Biochemist: An arginine with an aspartate close by marks a site on the strands of our target, a DUF6252 family protein from Hymenobacter, possibly just one domain.

The target sequence: MRPLYLLLSSLSVLVACAKKDASPESQLPPVTQTGANTFGCLVNGKVWTPNGGDGNQVGNLVVSYDKTTAGGVLDIRTYRYTDVKKPNTQQYMILFVRQLHGPGTYSFKRNQHSRAYLHDFKTNCYFSSQDSATTYRNGSLTLTRLDEAAGIVSGTFHYTLYTPGCDSLKVTQGRFDCRM

The starting minibinder: MKKMTEEEILKYIKKRAKALGLDIFKKIKPPKKAKNIKTYDELADLIDENIAHESVNYEYLAKVVKKFLKKQKKK

Computed backbone of the complex, before any changes:
Amino acid sequence: MRPLYLLLSSLSVLVACAKKDASPESQLPPVTQTGANTFGCLVNGKVWTPNGGDGNQVGNLVVSYDKTTAGGVLDIRTYRYTDVKKPNTQQYMILFVRQLHGPGTYSFKRNQHSRAYLHDFKTNCYFSSQDSATTYRNGSLTLTRLDEAAGIVSGTFHYTLYTPGCDSLKVTQGRFDCRM
Amino acid sequence: MKKMTEEEILKYIKKRAKALGLDIFKKIKPPKKAKNIKTYDELADLIDENIAHESVNYEYLAKVVKKFLKKQKKK
């Protein structure tokens, strides 16, 4: 009866593999440096990618780069809705780097010039690595490409923020690859 | 912000607001009010936090910048 056990084992593995292929990590855009206009991370273990919008002037993924002001500035703004039919489910994220010196790692720790920010409209919770109301902050952004000629900015990030009265915000597997 | 004139700082705010698609003409409540700003880094951080939302209260930020720069001249 070996063939029956092998079939059952194979079927179980195939089902498990198919369900594991739908894992949160596998649903993120790949880590690239080609200007694919992608952004993604896990927020408390759940896939977070930009979505929605009211179909007007401001897109759900915007990148701003200025090499001269304040020692160099990179500002990435993005949002999603947990339910695109409900405006009060918006989560608005900012990744901001000041004193930008090109590719490298920029810390979100206290007294650093970079900012990780999220406003969760459903819970009305605010998290900012530069705000004293956020009493725990750790993490970094690694800029892997900053290419003015090609118009490409790419990197990875992770952070944990805690604001009393809110659940902890743990952002992992962050990646972006944007045209400027 | 270091060693920027009032005009240069205000131009920076407008440039960032334009790049981010934010309206500067609405007189919204500022997302973050200035409190005991003593350094250019603190000013830069305040400006960035006030550019963080759906629009920018440019009139308010201009007043904050002017007040800050006056204090810097007295030091």
């Amino acid at each position: 009866m070996r063939p029956l056990y092998l079939l059952l084992s194979s079927l179980s593995v195939l089902v498990a593999c198919a369900k594991k292929d739908a894992s949160p990590e596998s649903q993120l855009p790949p880590v690239t440096q080609t200007g694919a206009n992608t952004f993604g991370c896990l927020v408390n273990g759940k896939v977070w990618t930009p979505n929605g919008g009211d179909g007007n002037q401001v897109g759900n993924l915007v990148v701003s780069y200025d090499k001269t002001t304040a020692g160099g500035v990179l500002d990435i703004r993005t949002y999603r809705y947990t339910d695109v039919k409900k405006p009060n489910t918006q989560q608005y994220m900012i990744l901001f780097v000041r004193q930008l010196h090109g590719p490298g790692t920029y810390s979100f720790k206290r007294n650093q010039h970079s900012r990780a920010y999220l406003h969760d409209f459903k819970t009305n919770c605010y998290f900012s690595s530069q705000d004293s109301a956020t009493t725990y902050r750790n993490g970094s952004l690694t800029l892997t490409r900053l290419d003015e000629a090609a118009g490409i900015v790419s990197g990875t990030f992770h952070y944990t923020l805690y604001t009393p009265g809110c659940d902890s915000l743990k952002v992992t597997q962050g990646r972006f690859d944007c045209r400027m | 912000m270091k060693k920027m004139t009032e005009e240069e700082i205000l131009k920076y705010i407008k440039k960032r607001a334009k790049a981010l698609g934010l309206d500067i003409f609405k007189k919204i409540k500022p997302p973050k009010k200035a409190k005991n700003i003593k350094t250019y880094d603190e000013l830069a951080d305040l400006i960035d936090e006030n550019i963080a939302h759906e629009s920018v209260n440019y009139e308010y930020l201009a007043k904050v910048v002017k007040k800050f720069l006056k204090k810097q001249k007295k030091k």

Structural biologist: That is the target's Arg77, near Asp75. The binder's first helix meets both, while its second reaches the target's Phe96, Arg98 and Arg115. Every structure and outcome here is a computer prediction, not a measurement.

Biochemist: I'll name edits by binder residue; their partners belong to the target. What about phenylalanine in place of Tyr12, aspartate in place of Gly21 and leucine in place of Ala44?

Structural biologist: Tyr12 rests on Thr69, Gly21 grazes Val58, and Ala44 lies against Arg98. The trial is expected to reduce affinity sharply. No reliable pose emerges, so blame cannot be divided.

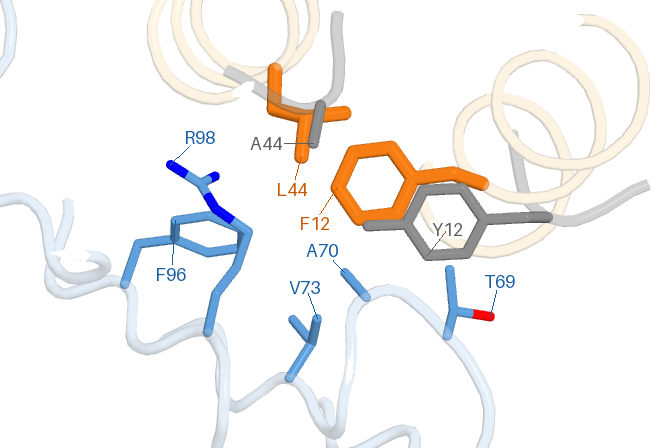
Phenylalanine at 12 and leucine at 44 near Thr69 and Arg98, with old side chains gray, new ones orange and target residues blue. Only one of the repeated predictions is pictured each time, with dashes for its possible hydrogen bonds; only those that persist from model to model count as bonds in the text.

Biochemist: And glutamate in place of Asp45, with threonine in place of Glu49?

Structural biologist: Asp45 forms a salt bridge with Arg98, and Glu49 sits near the like-charged Asp131. This is predicted to bind worse. The placement is uncertain, leaving any benefit from removing that repulsion unseen.

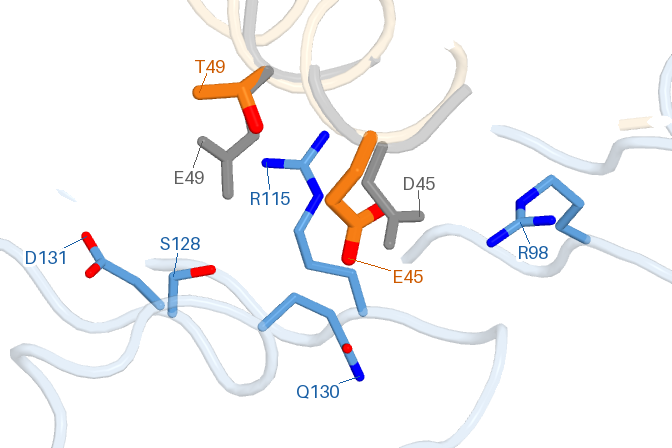
Glutamate at 45 and threonine at 49, with the target's Arg98, Arg115 and Asp131.

Biochemist: Aspartate in place of Ala44, and valine in place of Ala52?

Structural biologist: Ala44 contacts Arg98, while Ala52 just brushes Arg77 and Ile94. The predicted effect is strongly negative, with no dependable pose. Valine's branched side chain suits helices poorly, which may contribute.

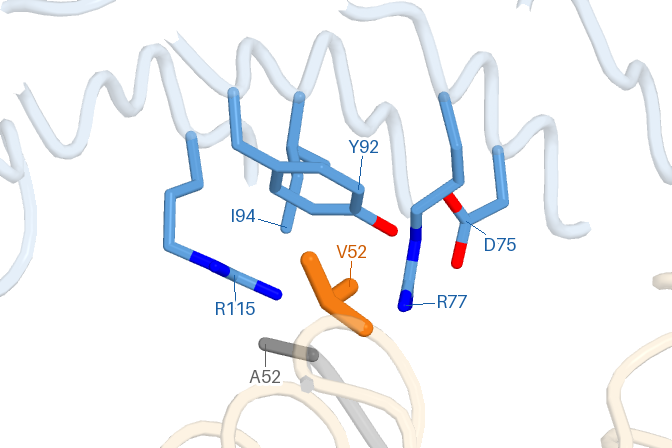
Valine at 52, overlaid on the earlier pose, with the target's Arg77 and Ile94.

Biochemist: Lysine in place of Phe25, with leucine in place of Ala52?

Structural biologist: Phe25, in a loop, has no lasting partner, and Ala52 only skims Arg77 and Ile94. The pair is expected to enhance affinity and becomes the working design. Leu52 leans on Tyr117, and its backbone hydrogen-bonds to Arg77. That may explain the gain, although Lys25, still without a partner, could act indirectly.

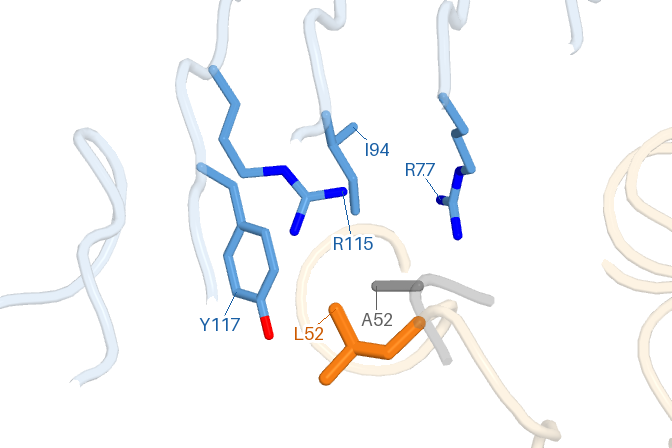
Leucine at 52 among the target's Arg77, Ile94 and Tyr117.

Biochemist: Proline in place of Glu49?

Structural biologist: Here Glu49, in the second helix, makes a salt bridge to Arg115 and a hydrogen bond to Ser128, still near Asp131. The variant is far less likely to bind, by the model, and has no trustworthy pose. Proline removes the carboxylate and a backbone amide hydrogen, probably costing both contacts and helix stability.

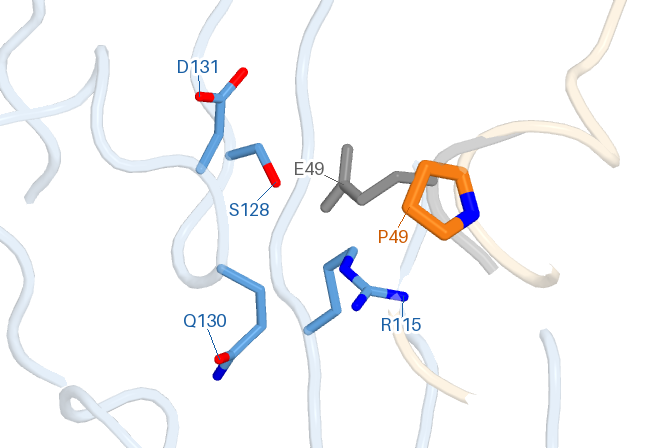
Proline at 49, with the target's Arg115, Ser128 and Asp131.

Biochemist: Serine in place of Ala44, and glutamate in place of Leu52?

Structural biologist: Ala44 touches Arg98; Leu52 meets Tyr117 and bonds to Arg77 through its backbone. These edits are expected to hurt badly. The model cannot place the binder firmly, perhaps because polar groups suit these packing positions poorly.

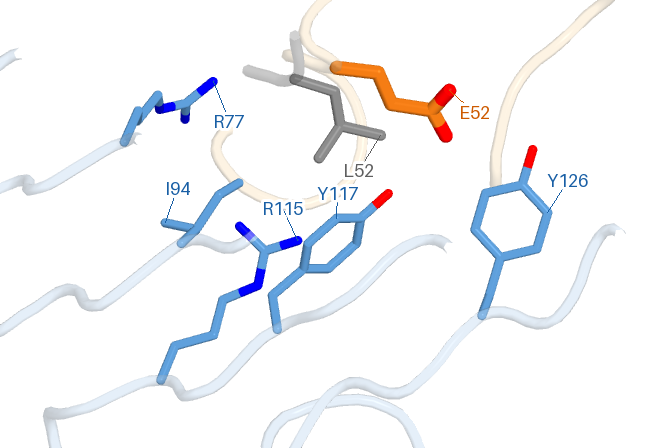
Glutamate at 52, with the target's Arg77, Ile94 and Tyr117.

Biochemist: Isoleucine in place of Leu22, tryptophan in place of Asp45 and alanine in place of Ile51?

Structural biologist: Leu22 hardly reaches Arg77, Asp45 pairs with Arg98, and Ile51's backbone bonds to Arg77. The predicted effect is negative. Ile22 finds Val58 and Trp45 lies against Phe96 and Arg115, but Ala51 loses contact. The added packing apparently cannot offset what is lost.

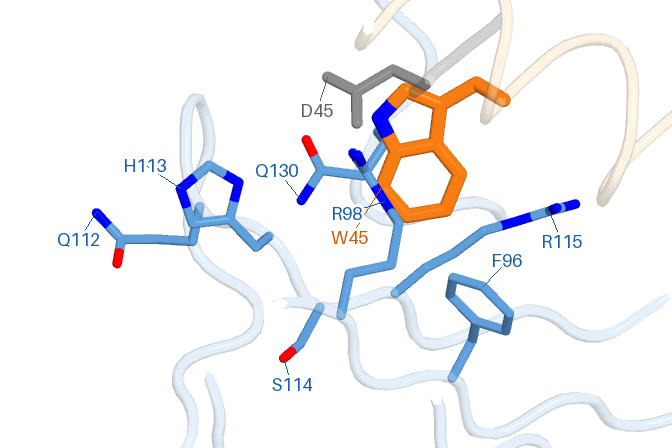
Tryptophan at 45, with the target's Phe96, Arg98 and Arg115.

Biochemist: Methionine in place of Asp41, aspartate in place of Glu49 and valine in place of Ile51?

Structural biologist: Asp41 bridges to Arg98 and touches His113, Glu49 holds Arg115 and Ser128, and Ile51's backbone engages Arg77. This is predicted to bind much worse. Without a credible pose, I can only suspect the disturbance of two salt bridges.

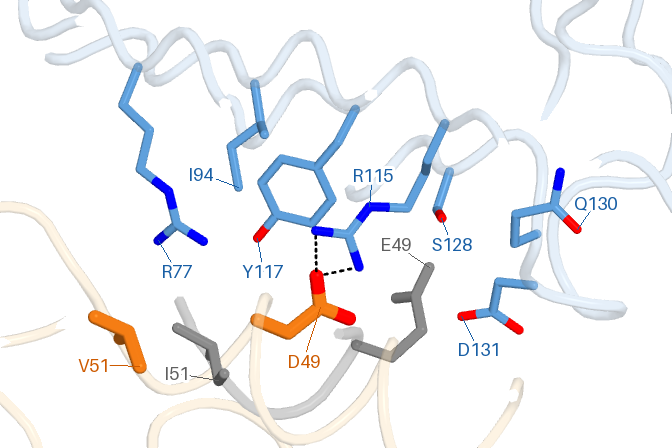
Aspartate at 49 and valine at 51, with the target's Arg77, Arg115 and Ser128.

Biochemist: Methionine in place of Ala44, alone?

Structural biologist: Ala44 sits against Arg98. The edit is expected to enhance affinity greatly, and joins the working design. Met44 itself only grazes Arg98, and the binder's Asp41 loses its bridge there. Elsewhere, the binder's Met1, Met4 and Lys15 gain contacts with Gln99, Ala70 and Thr68, respectively. Flexible methionine may let the binder settle differently; its own contact doesn't explain the gain.

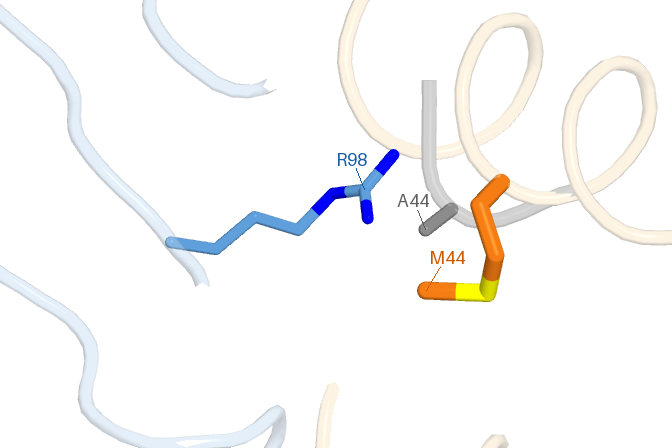
Methionine at 44 beside the target's Arg98.

Biochemist: Arginine in place of both Glu49 and Glu54?

Structural biologist: Glu49 holds Arg115 and Ser128. Glu54, in a loop, lies against Tyr92 and Phe121 and hydrogen-bonds to His119. By the model, this variant is much less likely to bind. Arg54 finds the target's Asp54 and Gln90, but Arg49 scarcely touches Arg115 or Asp131. Reversing the charge beside Arg115 plausibly costs more than the new contacts return.

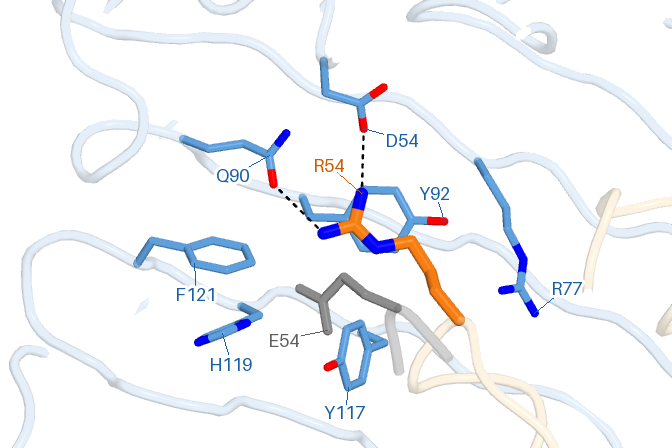
Arginine at binder position 54, with the target's Asp54, Gln90 and Tyr92.

Biochemist: Methionine in place of Leu20, and asparagine in place of Glu54?

Structural biologist: Leu20, in the first helix, contacts Asp75, Arg77 and Ile94; Glu54 meets Tyr92, His119 and Phe121. A large drop in affinity is expected. The binder shifts, Met20 lies on Val62 and Arg77, and Asn54 has no stable partner. Either edit could have loosened an anchor.

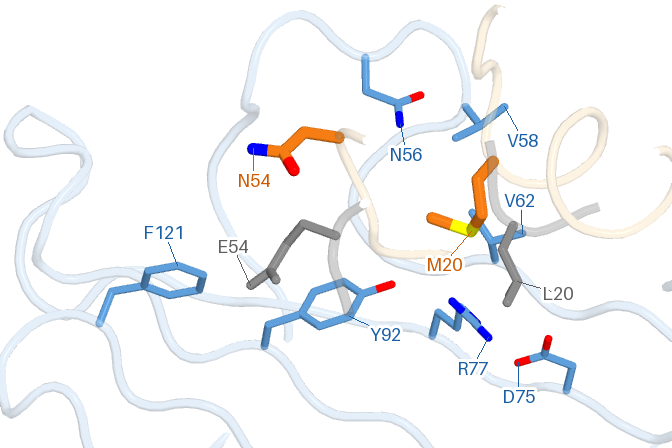
Methionine at 20 and asparagine at 54, with the target's Val62, Arg77 and Tyr92.

Biochemist: Tyrosine in place of both Met1 and Glu54, with glutamate in place of Asp48?

Structural biologist: Met1 touches Gln99, and Glu54 has those same three partners. Asp48 rests on Phe96 and bridges to Arg98 and Arg115. The predicted effect is heavily negative. In a shifted pose, Tyr1 adds His113 and Tyr54 keeps only Phe121. Glu48 loses both salt bridges and approaches the like-charged Asp75, suggesting the extra length misplaces its charge.

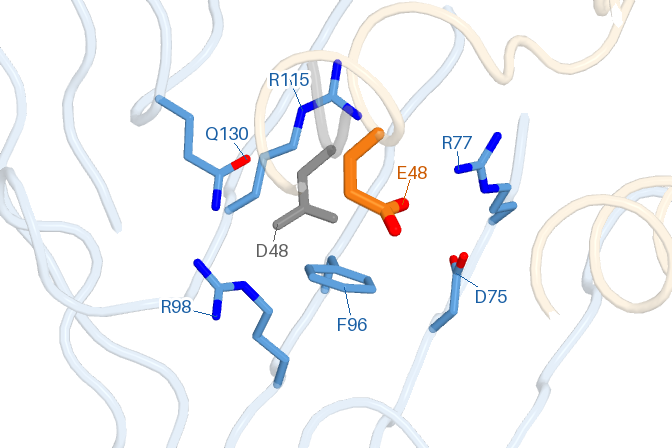
Glutamate at 48, with the target's Asp75, Phe96, Arg98 and Arg115.

Biochemist: Arginine in place of His53?

Structural biologist: His53 lies against Tyr117 and Tyr126, hydrogen-bonding to the former. Predicted binding is essentially unchanged, so the working design keeps histidine. Arginine loses the hydrogen bond but touches both rings, so packing may be what matters here.

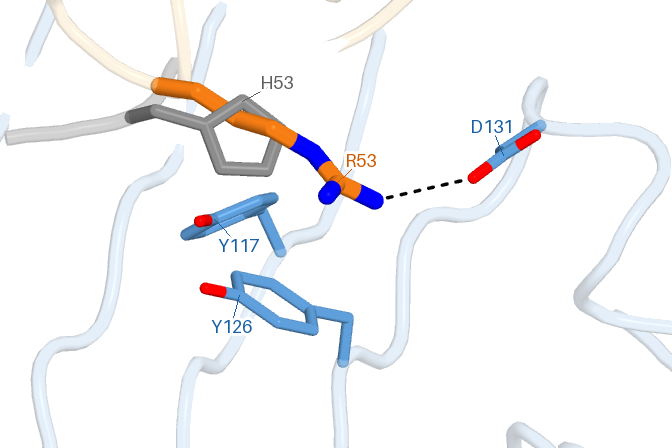
Arginine at 53, with the target's Tyr117, Tyr126 and Asp131.

Biochemist: Lysine in place of Ala19, proline in place of Ile24 and aspartate in place of Glu49?

Structural biologist: Ala19 brushes Val62 and Ser64, Ile24 has no regular partner, and Glu49 holds Arg115 and Ser128. The combination is expected to hurt considerably. Lys19 meets Ser64, Pro24 stays unengaged, and Asp49 keeps Arg115 but loses Ser128. The binder also lets go of Thr68, Ala70 and Gln99, so the damage may be widespread.

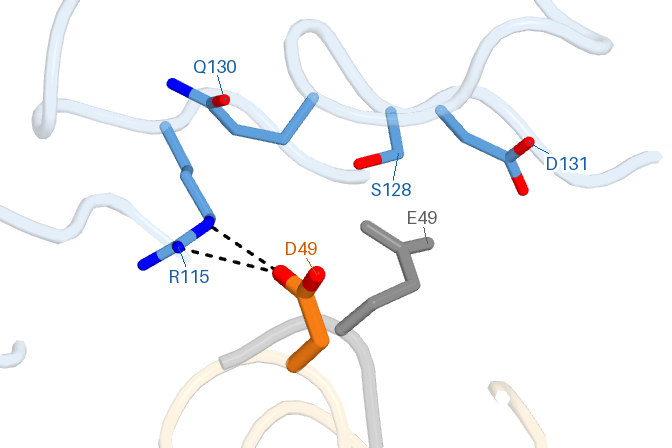
Aspartate at 49, with the target's Arg115, Ser128 and Asp131.

Biochemist: Arginine in place of Leu52, tyrosine in place of His53 and proline in place of Tyr58?

Structural biologist: Leu52 nestles against Ile94, Arg115 and Tyr117, His53 meets Tyr117 and Tyr126, and Tyr58 makes no consistent contact. The variant is predicted to bind far worse. The binder moves, leaving Arg52 with glancing contacts and Tyr53 on Tyr92. Positive charge near the target's arginines may be unwelcome, and Pro58, though unengaged, could distort the third helix.

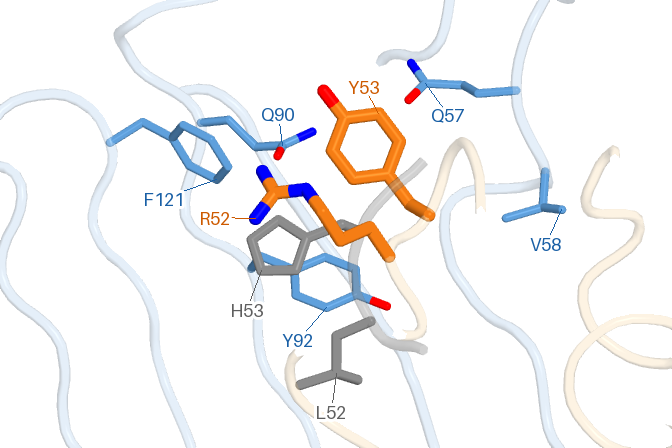
Arginine at 52 and tyrosine at 53 near the target's Tyr92 and Phe121, with the old binder overlaid on the new pose.

Biochemist: Phenylalanine in place of Lys25, alanine in place of Leu52 and arginine in place of His53?

Structural biologist: Lys25 has no fixed partner, Leu52 contacts Ile94, Arg115 and Tyr117, and His53 touches Tyr117 and Tyr126. Together the edits are expected to help, and all enter the working design. Ala52 touches Tyr117 and bonds to Arg77 through its backbone, while Arg53 keeps both tyrosines and adds a salt bridge to Asp131. Arginine alone made no predicted difference, so perhaps the smaller neighbor lets it reach. Restoring Phe25 and Ala52 also shows that the earlier pair's benefit depends on context.

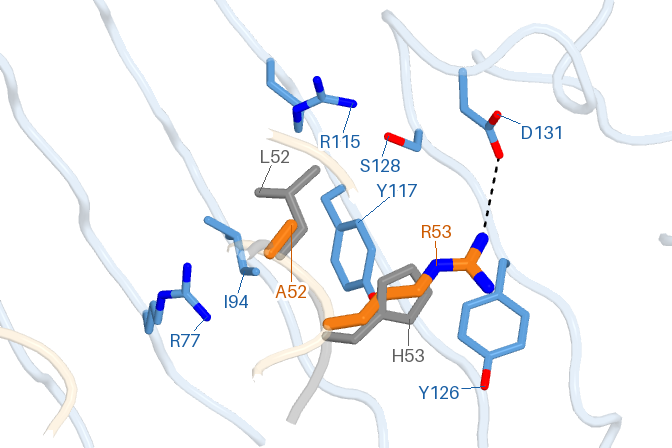
Alanine at 52 and arginine at 53, with the target's Arg77, Tyr117, Tyr126 and Asp131.

Biochemist: Phenylalanine in place of Tyr12, and asparagine in place of Arg16?

Structural biologist: Tyr12 lies against Thr69, Ala70 and Arg98. Arg16 bridges to Asp75, hydrogen-bonds to Ser64 and touches Val73. Affinity is expected to fall steeply, and no convincing pose remains. Short, neutral asparagine cannot replace that bridge, though tyrosine's missing hydroxyl may matter too.

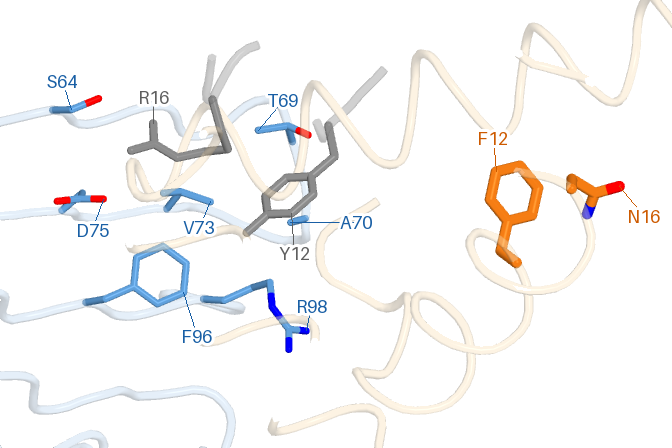
Phenylalanine at 12 and asparagine at 16, overlaid on the earlier pose, with the target's Ser64, Thr69 and Asp75.

Biochemist: Aspartate in place of both Glu49 and Glu54?

Structural biologist: Glu49 holds Arg115 and Ser128 and presses against Asp131; Glu54 now bridges to Arg77 and hydrogen-bonds to Tyr92. The predicted effect is very negative. Both salt bridges survive, but the Asp131 packing, the Tyr92 bond and Ala52's backbone bond to Arg77 disappear. Reach seems to matter as well as charge.

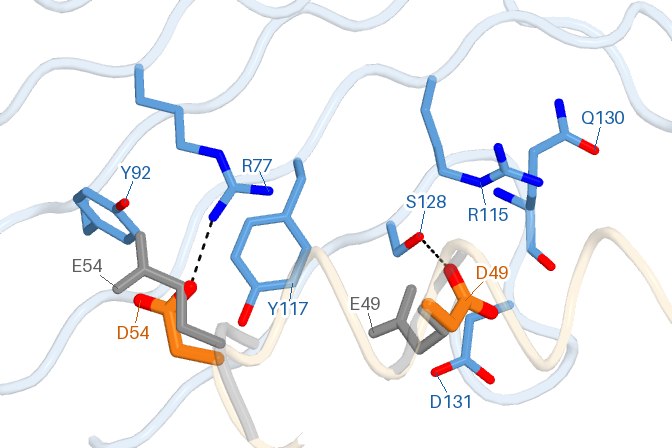
Aspartates at 49 and 54, with the target's Arg77, Tyr92 and Arg115.

Biochemist: Which design comes out best overall?

Structural biologist: The working design, which differs from the start only by Met44 and Arg53. It is predicted to bind far better, with a confidently modelled interface.

Its sequence: MKKMTEEEILKYIKKRAKALGLDIFKKIKPPKKAKNIKTYDELMDLIDENIARESVNYEYLAKVVKKFLKKQKKK

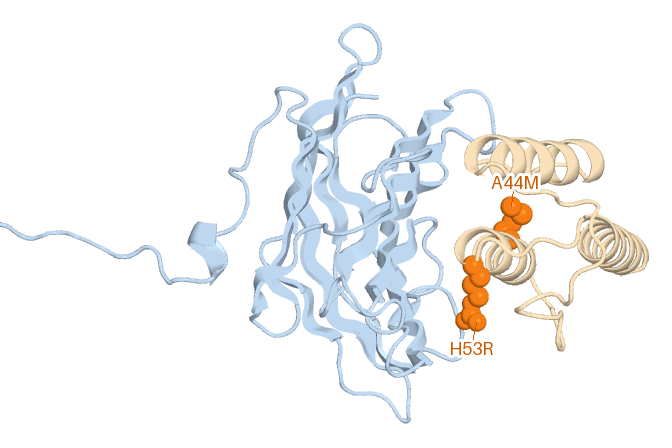
The final complex, with the target pale blue, the binder pale orange and the side chains changed from the start as orange spheres.

Biochemist: So what does this target want?

Structural biologist: The predictions favor acidic side chains facing its arginines: Asp48 at Arg98, Glu49 at Arg115 and Glu54 at Arg77. Its aspartates take positive partners: Lys15 at Asp66, Arg16 at Asp75, and Lys32 and Arg53 at Asp131. Packing comes from Tyr12 near Thr69, Leu20 on Arg77, and alanine or leucine at 52 beside Tyr117. Methionine at 44, by Arg98, gives the clearest single gain.

They disfavor proline at 49 and, less certainly because those edits come in groups, charge at 52, loss of Arg16, and changes to the length or charge of the acids at 48, 49 and 54.